Designing a minibinder against a RiboL-PSP-HEPN domain-containing protein

Our target was a RiboL-PSP-HEPN domain-containing protein from Flavobacteriales.

Target sequence: MHSFSELILRSSAFLQNTLEEIENKILKELETSGATNHVKNLQMINLQKTFFFIGVFSYYEALLQERLECKNGFEETKNILKENNENELLENFIELQLIVNVLKHGKGRSYDQLFEKSDRKINIKIKAIDEAFFDEGNIDEISSLIEVNNEFIEQSIKIINDVSFKIQKYRSDIFI

Starting binder: SLALIFAMAMASFSMIAFLANPSNYDFAKSTLEYLLDFAKKNGDDDDDKDDYDFVERFLKFQLKFLDDYEKQ

The structures and binding changes you will hear about are a model's predictions, not observations.

We began with D68S, which left predicted binding about the same. Asp68, in the binder's third helix, had only grazed the target's Lys40, and serine found no steady partner, so there was probably little to lose. The starting design remained our reference, the best so far.

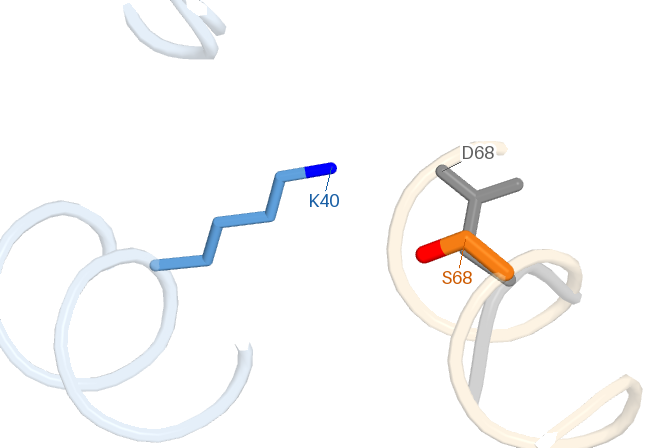
D68S beside the target's Lys40, with the old side chain gray, the new one orange and target residues blue. Dashes in these pictures mark polar contacts in a single prediction; the text goes by what most predictions agree on, which may be fewer bonds.

The second trial, D50Q with F58E, gave a poorer predicted binder and was dropped. Both third-helix positions kept their target partners, His105 and Phe51 respectively. A charged glutamate is an awkward neighbor for an aromatic ring, which may explain the loss, but neither substitution was tried alone.

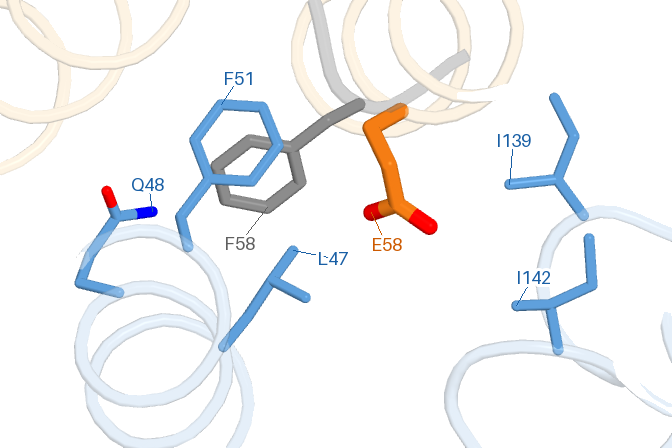
F58E, with the target's Leu47, Gln48, Phe51, Ile139 and Ile142.

With L2F and F61I, the design was more likely to bind, by the model, and became the reference. Position 2, in the first helix, lost its steady hold on the target's Tyr59. In the third helix, Phe61 had rested on the target's Met44, Leu47 and Ile139, whereas isoleucine lay against Asp140. The binder's Arg57 also gained contact with the target's Ile142. These shifts do not clearly explain the gain.

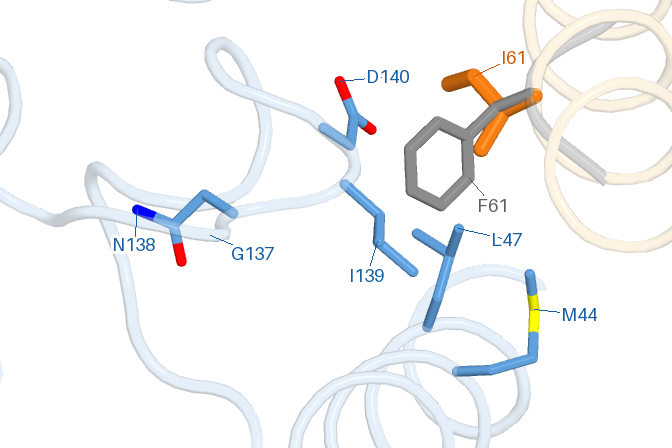
F61I, with the target's Met44, Leu47 and loop residues Gly137 to Asp140.

Next came F65M with D68T, a far poorer predicted binder. The binder's Phe65 had covered the target's Lys40, Asn41 and Met44; methionine exchanged Asn41 for Asn138, while threonine settled against Lys40. Perhaps a flexible chain could not replace the broad ring, though the threonine may share responsibility.

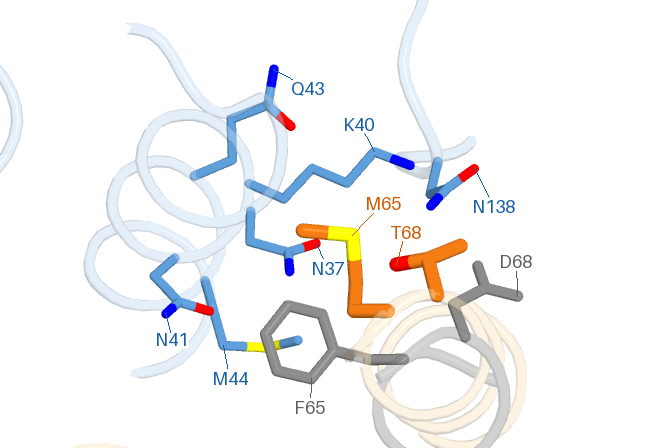
F65M and D68T near the target's Lys40, Asn41, Met44 and Asn138.

L19N and I61V together made binding far less likely, by the model, which could no longer place the binder reliably. Leu19, in the first helix, had nestled against the target's Ile22, Asn41 and Met44. Polar asparagine would suit that largely greasy patch badly, and valine would have less reach toward the target's Asp140. Either could have mattered.

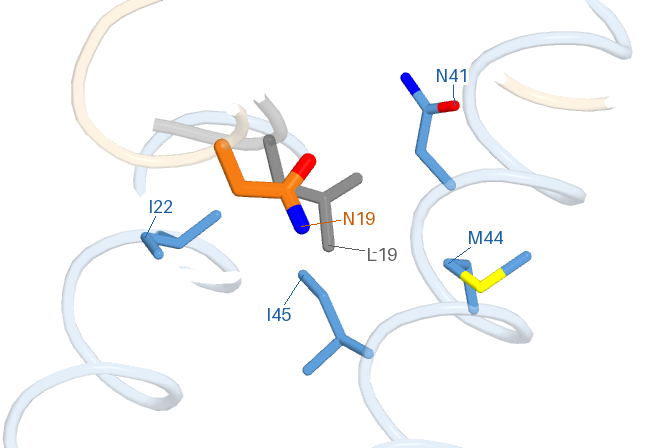
L19N, with the target's Ile22, Asn41, Met44 and Ile45.

The single substitution R57Y produced a poorer predicted binder. In the reference, this third-helix arginine hydrogen-bonded to the backbone of the target's Lys104, formed a salt bridge with Asp140 and leaned on Ile142. Tyrosine kept only the Ile142 contact, suggesting that arginine's charged, hydrogen-bonding tip mattered.

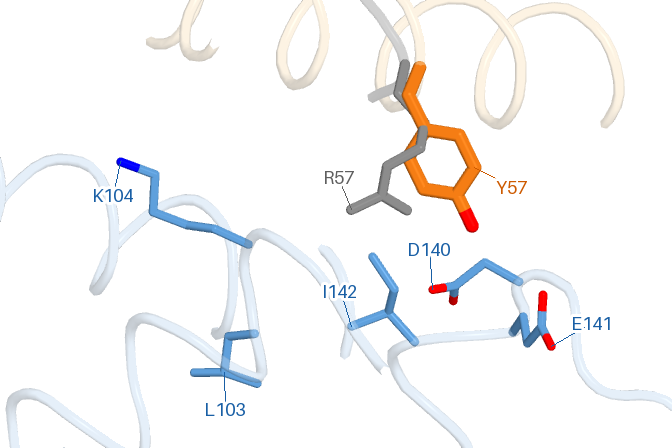
R57Y near the target's Lys104, Asp140 and Ile142.

Trial seven paired F54P with F65M and was far less likely to bind, by the model, with no trustworthy bound arrangement. The binder's Phe54 had sat against the target's Phe51, Ile54 and Lys104. Proline lacks a backbone amide hydrogen and could have disrupted the third helix, but the ring at position 65 was gone too, so we cannot separate the effects.

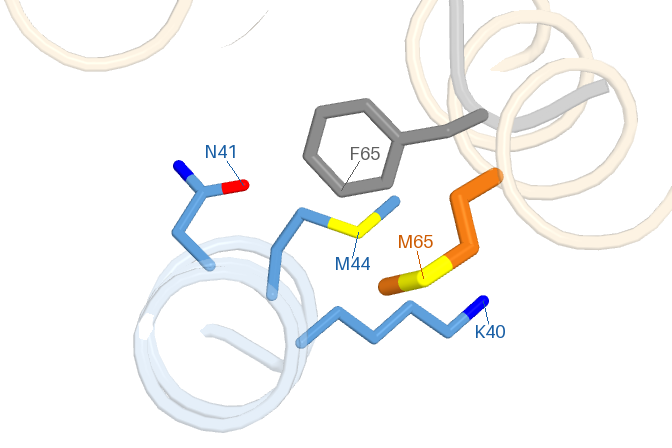
F65M, with the target's Lys40, Asn41 and Met44.

D50G with R57E also made a poorer predicted binder. Glycine gave up Asp50's hydrogen bond to the target's His105, and glutamate kept none of Arg57's contacts. A negative charge near the target's Asp140 would be unwelcome, although glycine may also have loosened the helix.

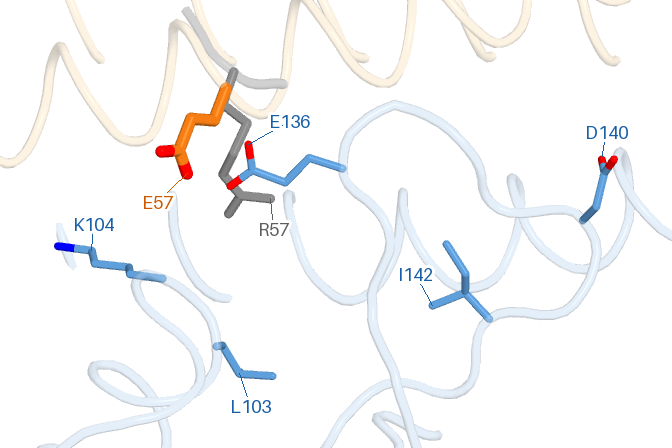
R57E near the target's Lys104, Glu136, Asp140 and Ile142.

M15Y, on its own, gave a far poorer predicted binder. This first-helix methionine had lain across the target's Met44 and Gln48, and tyrosine held only Met44. Some contacts appeared elsewhere, but the binder's Leu19, Gln62 and Phe65 lost their respective links to the target's Met44, Gln48 and Asn41. The stiff ring may have pushed its neighbors out of place.

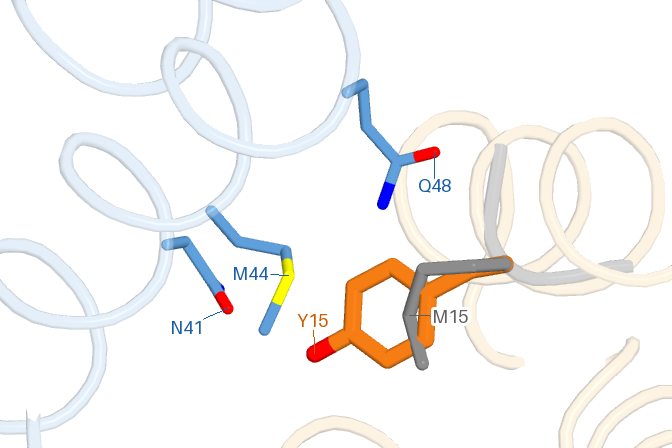
M15Y, with the target's Asn41, Met44 and Gln48.

When I61Y was combined with Q62D, the design was less likely to bind, by the model. Tyrosine added contact with the target's Ile139 and a hydrogen bond to Asp140. Next door, the shorter aspartate lost Gln62's hydrogen bond to the target's Gln48 and only brushed Met44. A new hydrogen bond thus did not guarantee a better prediction.

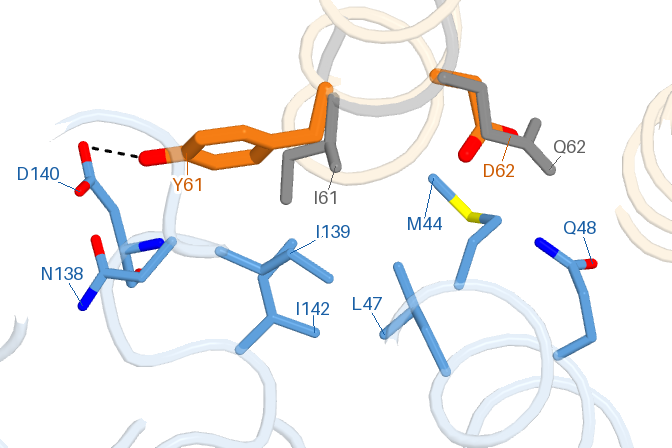
I61Y and Q62D near the target's Met44, Gln48, Ile139 and Asp140.

Trial eleven, I16L with F65H, yielded a poorer predicted binder. In the first helix, Ile16 had pressed on the target's Leu19, whereas leucine merely skimmed it and its neighbors. Histidine kept Phe65's partners and added a hydrogen bond to the target's Asn41. Looser packing at 16, or a more polar ring at 65, may have outweighed that bond.

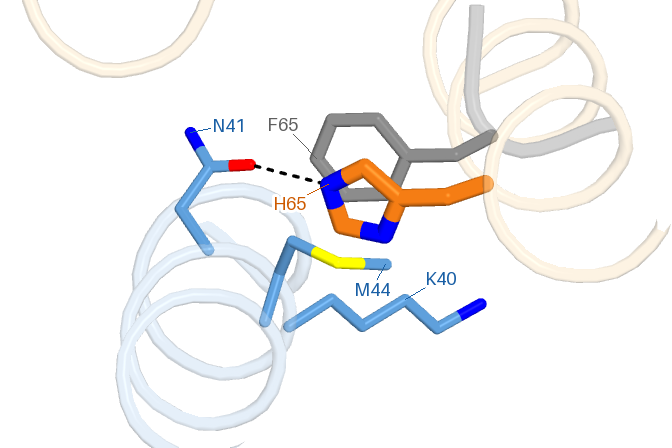
F65H, with the target's Lys40, Asn41 and Met44.

S12N with A20K gave a better predicted binder, and both first-helix substitutions were carried forward in a new reference. Ser12 had hydrogen-bonded to the target's Gln48; the longer asparagine kept that bond and also reached Gln48's backbone and Phe52. Lysine, like alanine, rested on the target's Ile22, and the binder's Ile16 gained contact with Gln48. The asparagine offers a plausible explanation, but it was never tested alone.

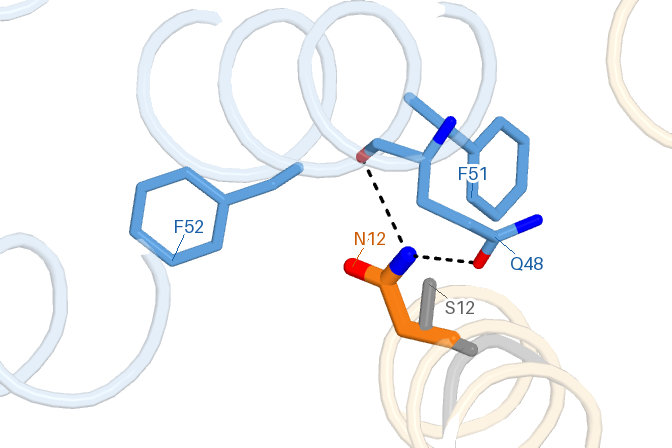
S12N, with the target's Gln48, Phe51 and Phe52.

After F2L and I5A, the design was about as likely to bind, by the model, and the reference stood. In that reference, Phe2 lay against the target's Tyr59 and Ala62, and Ile5 against Tyr59. Both smaller replacements hardly reached Tyr59, while the binder's Asp51 gained a hydrogen bond to the target's Ser58. This end of the first helix seemed forgiving.

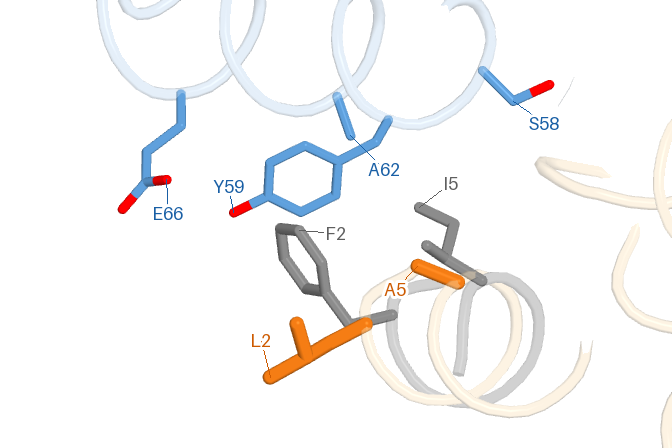
I5A and F2L, with the target's Ser58, Tyr59, Ala62 and Glu66.

Q62D alone made no real difference to predicted binding and was not kept. Aspartate lost contact with the target's Met44, but this time preserved the hydrogen bond to Gln48. That casts some suspicion on Tyr61 in trial ten, although the reference had changed since then.

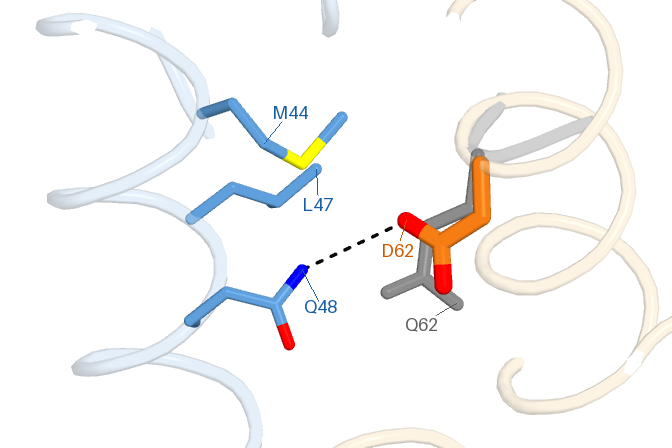
Q62D, with the target's Met44, Leu47 and Gln48.

With F54M we had a better predicted binder and a new reference. Methionine gave up phenylalanine's contact with the target's Phe51 but kept Ile54 and Lys104. Meanwhile the binder's Phe58 reached the target's Ile54, and its Ile5 reached Ser58. A slimmer, flexible side chain may have let both helices settle more closely.

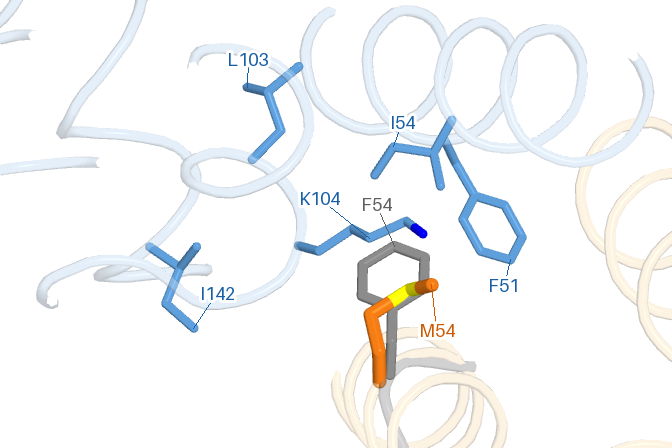
F54M near the target's Phe51, Ile54 and Lys104.

That design was the best overall. Carrying L2F, S12N, A20K, F54M and F61I, it was a far better predicted binder than the start, with a confidently modelled interface.

Final binder: SFALIFAMAMANFSMIAFLKNPSNYDFAKSTLEYLLDFAKKNGDDDDDKDDYDMVERFLKIQLKFLDDYEKQ

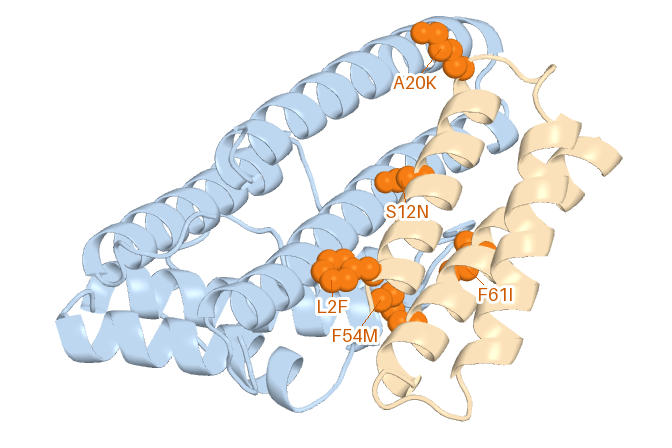
The final complex, with the target pale blue, the binder pale orange and side chains that differ from the start as orange spheres.

So what does this target want? The predictions favor two helices laying hydrophobic side chains along its Met44, Phe51 and Ile54. In the binder, that meant Met8, Met15, Ile16 and Leu19 on the first helix, and Met54, Phe58, Ile61 and Phe65 on the third. They also favor well-placed polar partners: Asn12 and Gln62 for the target's Gln48, and Arg57 for its Asp140 and Lys104 backbone. Binder positions 2, 5 and 68 looked more tolerant, as did 62 when its hydrogen bond survived.

The clearest things to avoid, by the model, are tyrosine at binder position 15 and loss of the arginine at 57. Paired substitutions argue, less directly, against polar or charged residues at 19 and 58, proline at 54, and replacing the phenylalanine at 65.